Designing a minibinder against ribonuclease VapC

The target is ribonuclease VapC from Actinomycetota: MTIVLDSWAVLRYLENTEPAATLVADLLDDDRPLMSWINLGEVHYVVRRAHGEDDAMETVRDLRDLIDVRLPDERLVLDAARLKADHPMAYADAFGAALAVAEHATLWTGDPELLVDGSLWRWQDLRHQS

The starting design is a 90-residue minibinder: NSSEFLSKAEFKMQLVLVLSNVIFKQVRKIMKGKGGVKNMGDLGNLSEEDFAEFLKLAKKLMKKKGKSEEVIEKALDYFKEQYKEAKAKQ

Predicted structure:
Amino acid sequence: MTIVLDSWAVLRYLENTEPAATLVADLLDDDRPLMSWINLGEVHYVVRRAHGEDDAMETVRDLRDLIDVRLPDERLVLDAARLKADHPMAYADAFGAALAVAEHATLWTGDPELLVDGSLWRWQDLRHQS
Amino acid sequence: NSSEFLSKAEFKMQLVLVLSNVIFKQVRKIMKGKGGVKNMGDLGNLSEEDFAEFLKLAKKLMKKKGKSEEVIEKALDYFKEQYKEAKAKQ
């Protein structure tokens, strides 16, 4: 099963916030999930604001060793834009969802805007252990 | 979503844990899964001699990645604690 992490999931892992932190840690022990560079960019600026550029870059470098981070191509950018147009979500969130659709993967998140019944993307809610 | 982020000290410790996960996976690959070690909790399956080799490889890799001596020592201490805990459960 292929899994996509968004910034919500990775930030909970970095913050050690349960239950998501353990779920993501267990995933990273056994697998190399996908993530959009757009969402890793969000992790970067959250860490940069909190702890400065050096910590942000160290975080990004280390996460890239654990996660298969993908640059969106033109098709993915437009797919994300279509999702943004059709759903009340931030554009950055749409990249995680679009990547999940493109890779036939499940998006791991706890962001309510992405936890949409009947959506084009499959998702797992990290606010609960299931 | 979270409305606040960890303190500097807490975040630095979380970065050590992230690094330890990275290093564990890389050393496990070099050692070809010796002792049936799949996950961090399996470190106790290693003999003392093989665990000493694990630590030597881990230190070498962290130095190659340019990690500070402080960060390296914290990660090695983390591995030692994981080994000790895994042995205690046997």
């Amino acid at each position: 099963m292929t899994i996509v992490l968004d910034s919500w999931a990775v930030l909970r892992y970095l913050e050690n916030t349960e239950p998501a932190a353990t779920l993501v840690a267990d995933l990273l022990d056994d697998d190399r999930p996908l993530m959009s560079w757009i969402n890793l960019g969000e992790v970067h600026y959250v860490v940069r604001r909190a702890h400065g550029e050096d910590d942000a870059m160290e975080t990004v470098r280390d996460l890239r060793d654990l996660i298969d981070v993908r640059l969106p191509d033109e098709r993915l950018v437009l797919d994300a834009a279509r999702l943004k147009a059709d759903h009340p979500m931030a554009y950055a969130d749409a990249f995680g969802a679009a990547l999940a659709v493109a890779e036939h993967a499940t998006l791991w998140t706890g962001d309510p805007e992405l936890l949409v019944d009947g959506s084009l993307w499959r998702w797992q809610d990290l606010r609960h252990q299931s | 979503n979270s409305s606040e982020f960890l303190s500097k000290a807490e975040f630095k410790m979380q970065l050590v844990l992230v690094l330890s996960n990275v290093i564990f996976k890389q050393v496990r690959k070099i050692m070809k899964g010796k002792g049936g070690v799949k996950n961090m909790g399996d470190l106790g399956n290693l003999s003392e001699e093989d665990f000493a080799e694990f630590l030597k490889l881990a230190k070498k890799l962290m130095k190659k990645k340019g990690k500070s001596e402080e960060v390296i020592e914290k990660a090695l201490d983390y591995f030692k604690e994981q080994y000790k805990e895994a042995k205690a459960k046997q």

The site is mostly helical. Nonpolar target residues such as L11, V46, V47 and L66 lie among many acids, including E15, D29, D55, E58, D62 and D65. The binder covers it with its N-terminal loop and first helix, while its K65 and K67 add salt bridges. All structures and outcomes here come from computational prediction, and none is a laboratory measurement. Each step starts from the best design so far, and its changes are kept only where stated.

Step 1 changes K to H at position 8 and L to S at position 15, in the first helix. Binder K8 pairs with target D55 and hydrogen-bonds to the H51 backbone, while L15 rests on target T59. The pair is predicted to be neutral. Both new residues make little contact, suggesting that the old interactions are dispensable here.

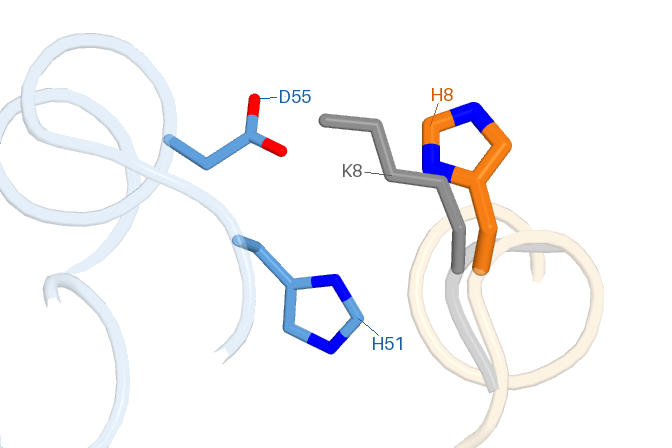
K to H at position 8 near target H51 and D55, with the old side chain gray, the new one orange and target residues blue. Only one of the repeated predictions is pictured each time, with dashes for its possible hydrogen bonds; a bond that most other predictions lack is treated as absent in the text.

Step 2 changes L to F at position 6, a loop residue contacting target E15 and H51, and L to Y at position 15, over target T59. The design ranks far worse. It has no reliable placement on the target; either ring might be too bulky.

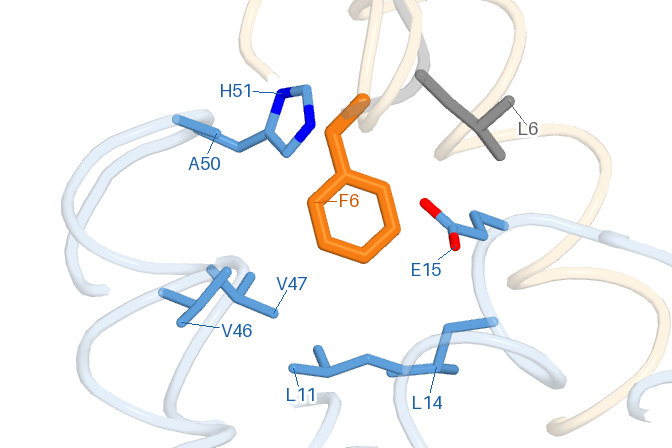
L to F at position 6, near target E15, V46 and H51.

Step 3 changes K to Y at position 8, the partner of target D55, and R to A at position 28, which grazes target D29. This is predicted to impair binding. The tyrosine lies against target H51, and the alanine makes no lasting contact. Removing positive charges beside an acidic surface may be the cost.

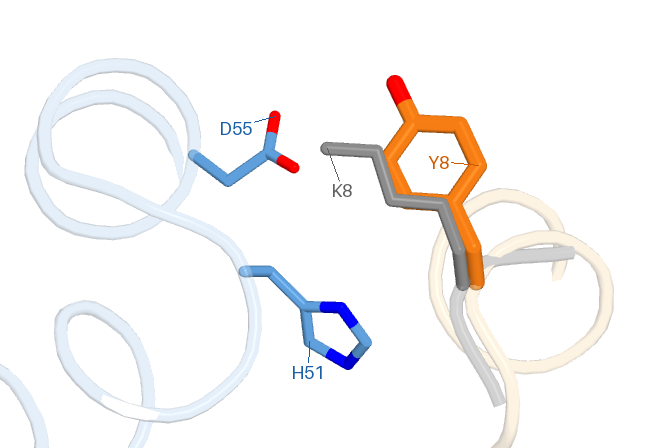
K to Y at position 8, beside target H51 and D55.

Step 4 changes E to L at position 4 and N to L at position 39, loop residues that only brush target E15 and D29/D30, respectively. The modelled interface improves, and both are kept. Binder L4 settles against target L11, E15, V46, V47 and H51, partly replacing binder F5, while L39 meets target D29. Covering the nonpolar patch probably helps, though neither change is tested alone.

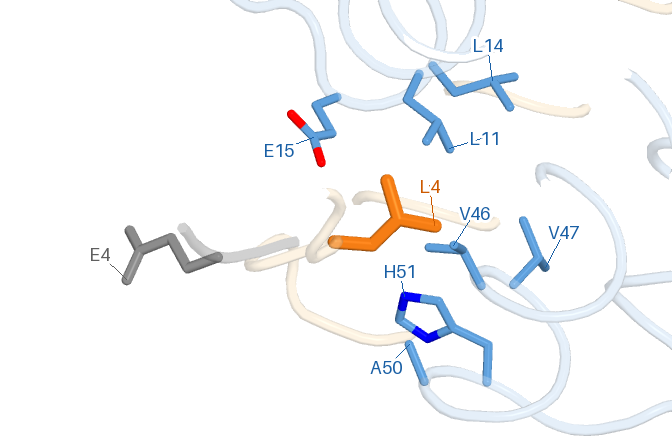
E to L at position 4 among target L11, V46 and V47, with the old binder overlaid on the new pose.

Step 5 changes L to R at position 15, now against target D55 and T59, and V to L at position 22, against target D62, D65 and L66. A large predicted loss follows. The arginine pairs with target E58, but binder K12 loses its salt bridge to D55. The larger side chains may unseat the helix.

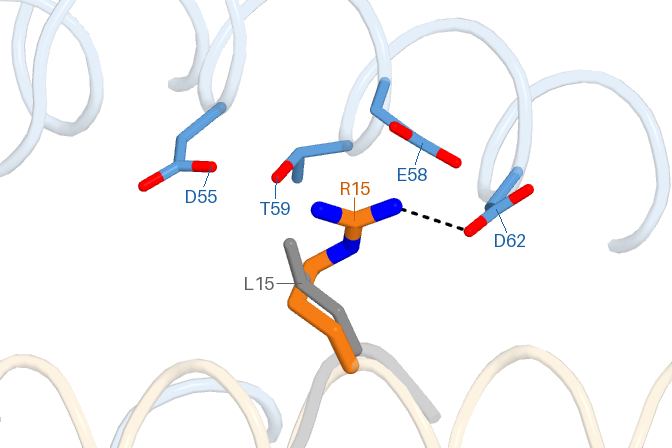
L to R at position 15, near target D55, E58, T59 and D62.

Step 6 changes N to Q at position 21, where the asparagine hydrogen-bonds to target D29 and touches L66. This is predicted to improve binding and is kept. The glutamine retains those contacts and adds hydrogen bonds to target Y13 and the A25 backbone. Its extra methylene apparently brings the amide within reach of them.

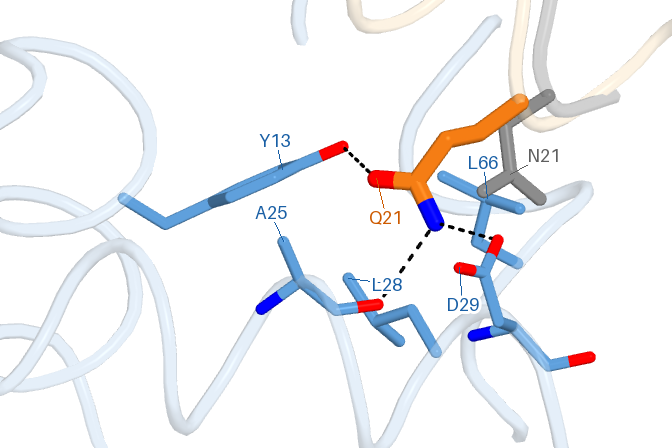
N to Q at position 21, with target Y13, A25 and D29.

Step 7 changes F to R at position 24, at the edge of target D29, and K to L at position 67, a loop residue paired with target E58 and D62. The result is predicted to be strongly deleterious, with no dependable bound arrangement. Losing the lysine's salt bridges is a plausible cause, but the arginine may contribute.

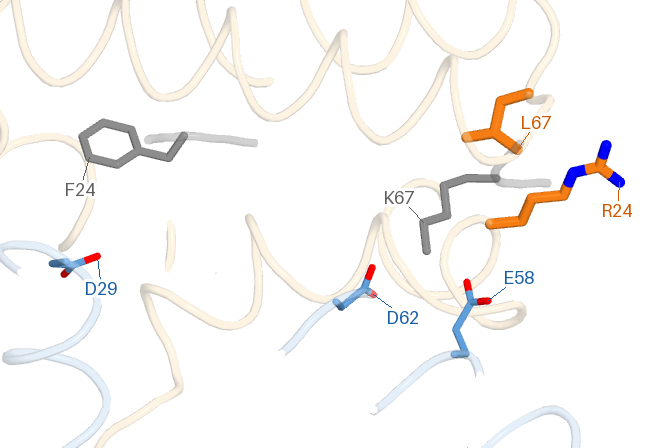
F to R at position 24 and K to L at position 67, overlaid on the earlier pose near target D29, E58 and D62.

Step 8 changes Q to S at position 14, which skims target Y13, L14 and N16, and L to E at position 15, which lies on target D55, E58 and T59. The variant ranks worse. The serine bonds to the target L14 backbone, but the glutamate sits near D55, whose salt bridge with binder K12 disappears. Charge repulsion is a likely factor.

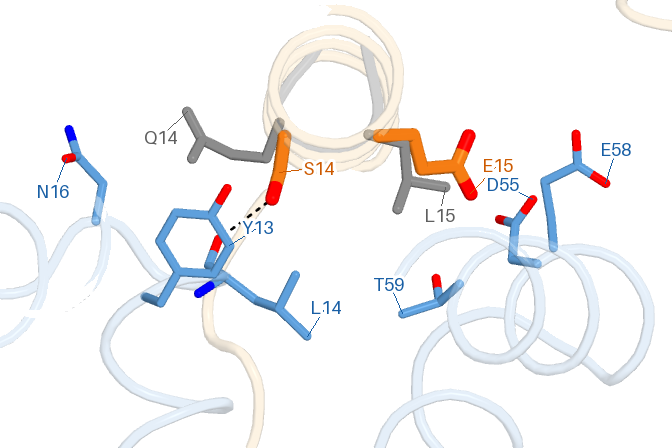
Q to S at position 14 and L to E at position 15, near target L14 and D55.

Step 9 changes L to F at position 6, against target E15, and Q to L at position 21, bonded to target Y13, A25 and D29. The modelled interface deteriorates. The phenylalanine touches target L14 and E15, and the leucine Y13 and L66. Leucine cannot replace the amide's hydrogen bonds, which may explain the loss.

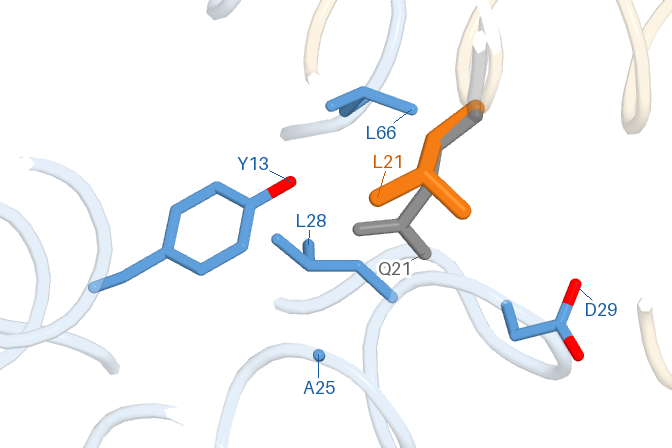
Q to L at position 21, with target Y13, D29 and L66.

Step 10 changes F to I at position 11, seated on target V47, H51 and D55, and Q to N at position 26, which hardly reaches target D65. Binding is predicted to be greatly impaired, and the binder's position becomes uncertain. The shorter, branched isoleucine may fill the ring's space poorly.

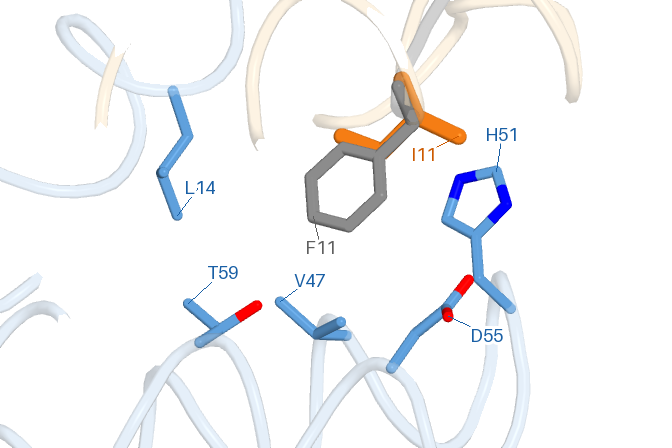
F to I at position 11, near target V47, H51 and D55.

Step 11 changes R to K at position 28, which now hydrogen-bonds to the target D29 backbone. The design ranks about the same. Lysine preserves that bond and adds a salt bridge to target D30, perhaps too exposed to solvent to matter much.

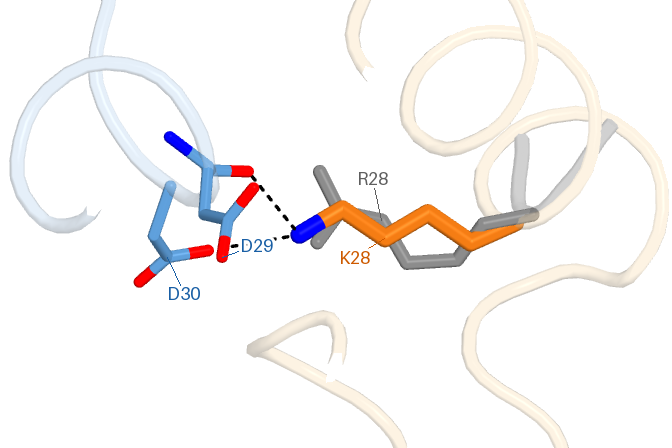
R to K at position 28, beside target D29 and D30.

Step 12 changes Q to E at position 14, in light contact with target Y13, L14 and N16. The predicted loss is large. The glutamate finds no stable partner, and binder Q21 loses its bonds to target Y13 and D29. The acidic surface probably repels the new charge, disturbing the helix farther along.

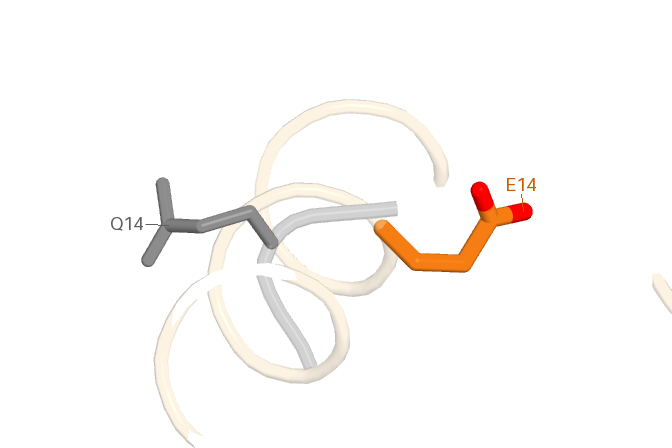
Q to E at position 14, with the old binder overlaid on the new pose.

Step 13 changes F to Y at position 5, which brushes target E15, and F to L at position 11, on target V47, H51 and D55. This ranks far worse. The tyrosine's backbone bonds to target E15, while the leucine misses V47. Together with step 10, this suggests that position 11 needs its ring, although neither step isolates it.

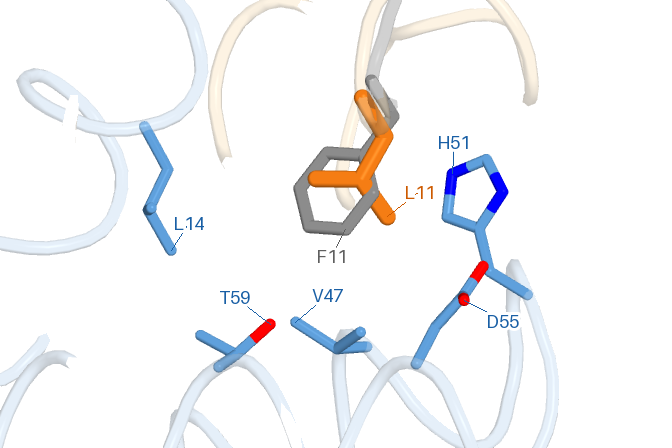
F to L at position 11, near target V47, H51 and D55.

Step 14 changes S to Y at position 3 and F to L at position 5, both only loosely touching target E15. The effect is predicted to be neutral. The tyrosine reaches target L11, R12 and V46, and the leucine has no settled partner. The contacts do not explain why the added packing brings no gain.

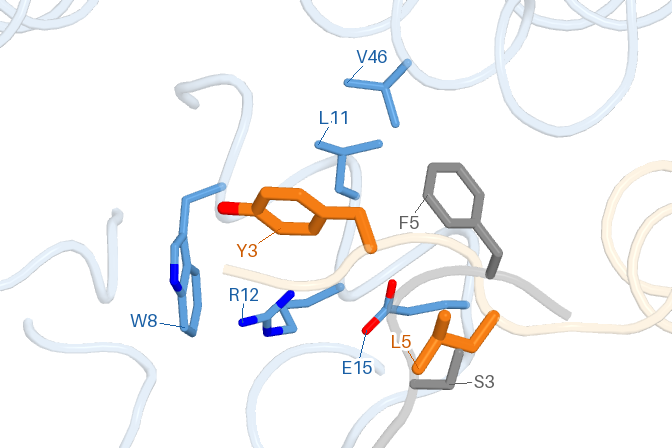
S to Y at position 3 and F to L at position 5 near target L11, R12 and E15, with the old binder overlaid on the new pose.

Step 15 changes Q to V at position 14, loosely beside target Y13, L14 and N16, and L to N at position 15, on target D55, E58 and T59. The pair is predicted to be deleterious. Valine touches target L14 and asparagine hydrogen-bonds to T59, which may not make up for the leucine's broader packing.

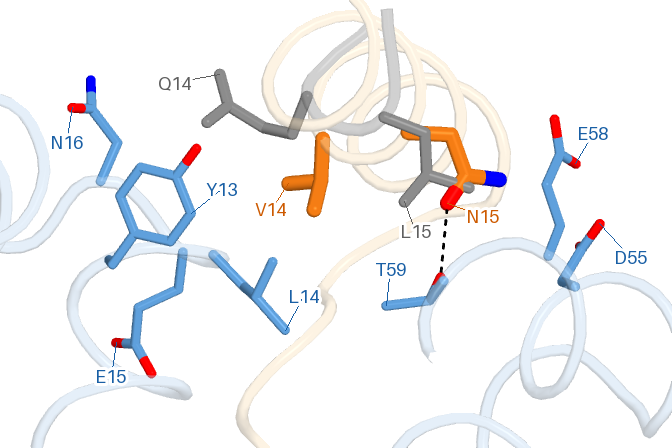
Q to V at position 14 and L to N at position 15, near target L14 and T59.

Step 16 changes L to Y at position 15, on that same patch, and K to Q at position 25, which bonds to the backbone of target L28 and D31. The modelled interface deteriorates sharply. The tyrosine bonds to target D62, but the glutamine holds only L28, and binder Q21 and R28 lose hydrogen bonds. Both the added bulk and the missing lysine could disrupt this network.

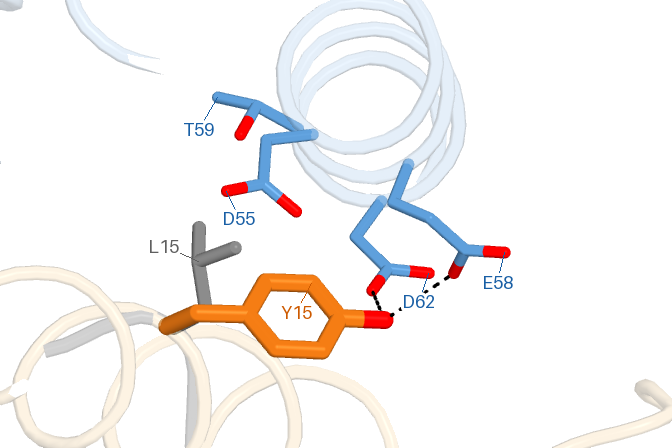
L to Y at position 15, near target E58 and D62.

Step 17 changes Q to R at position 14, which skims target Y13, L14 and N16, and L to M at position 15, on target D55, E58 and T59. There is a predicted gain, and both are kept. Arginine hydrogen-bonds to the backbone of target Y13 and L14 and rests against N16, while methionine covers D55 and E58. A long, positive donor probably suits those carbonyls, though methionine's share cannot be separated.

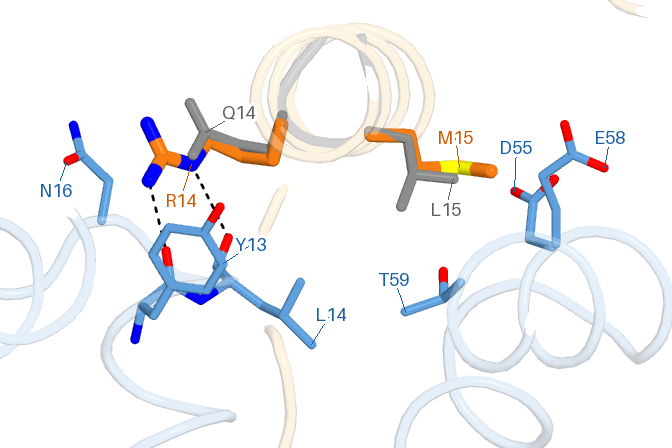
Q to R at position 14 and L to M at position 15, near target Y13, L14, D55 and E58.

Step 18 changes R to P at position 14, bonded to the backbone of target Y13 and L14, and L to D at position 39, against target D29. The design ranks far worse. Proline merely touches target L14, and the aspartate scarcely meets D29. Proline donates no hydrogen bonds and may distort the helix, while the two acids probably repel.

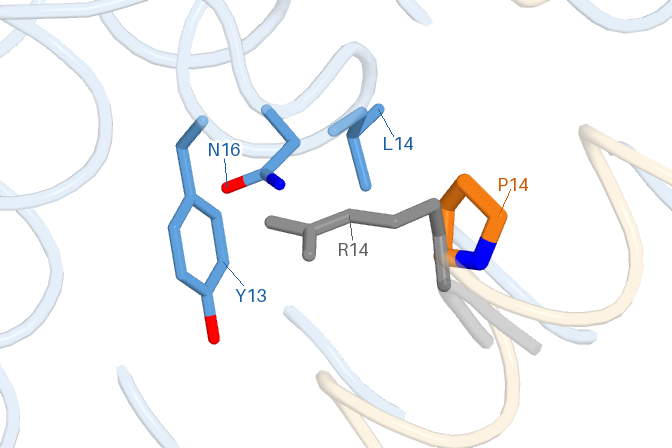
R to P at position 14, beside target Y13, L14 and N16.

The best design overall comes from step 17, carries L4, R14, M15, Q21 and L39, and ranks far better than the start: NSSLFLSKAEFKMRMVLVLSQVIFKQVRKIMKGKGGVKLMGDLGNLSEEDFAEFLKLAKKLMKKKGKSEEVIEKALDYFKEQYKEAKAKQ

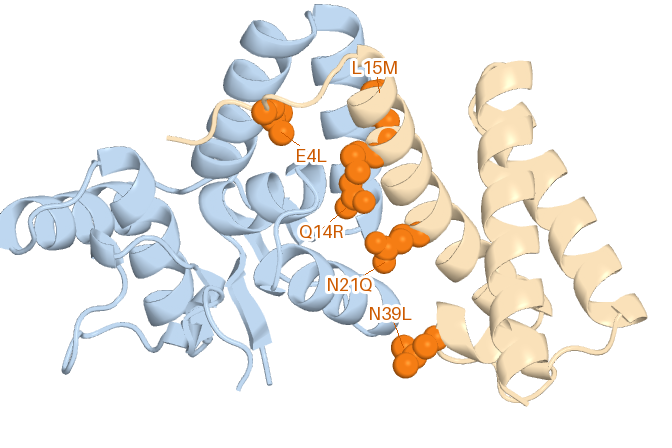
The final complex, with the target pale blue, the binder pale orange and side chains that differ from the start as orange spheres.

The predictions favor a binder with nonpolar anchors: leucine at position 4 on target L11, V46 and V47, phenylalanine at 11 on target V47 and H51, and valines at 18 and 22 on target Y13 and L66. Uncharged, medium-sized side chains suit position 15, and leucine at 39 rests on target D29.

Around these, they favor long hydrogen-bond donors, namely arginine at 14, glutamine at 21, lysine at 25 and arginine or lysine at 28, all reaching the target backbone. Binder K12, K38, K65 and K67 pair with target acids.

They disfavor an acid at position 14 most clearly. On the evidence of paired changes, they also disfavor acids at 15 or 39, proline at 14, tyrosine or arginine at 15, smaller aliphatic residues at 11, leucine at 21, and removing the lysines at 25 or 67.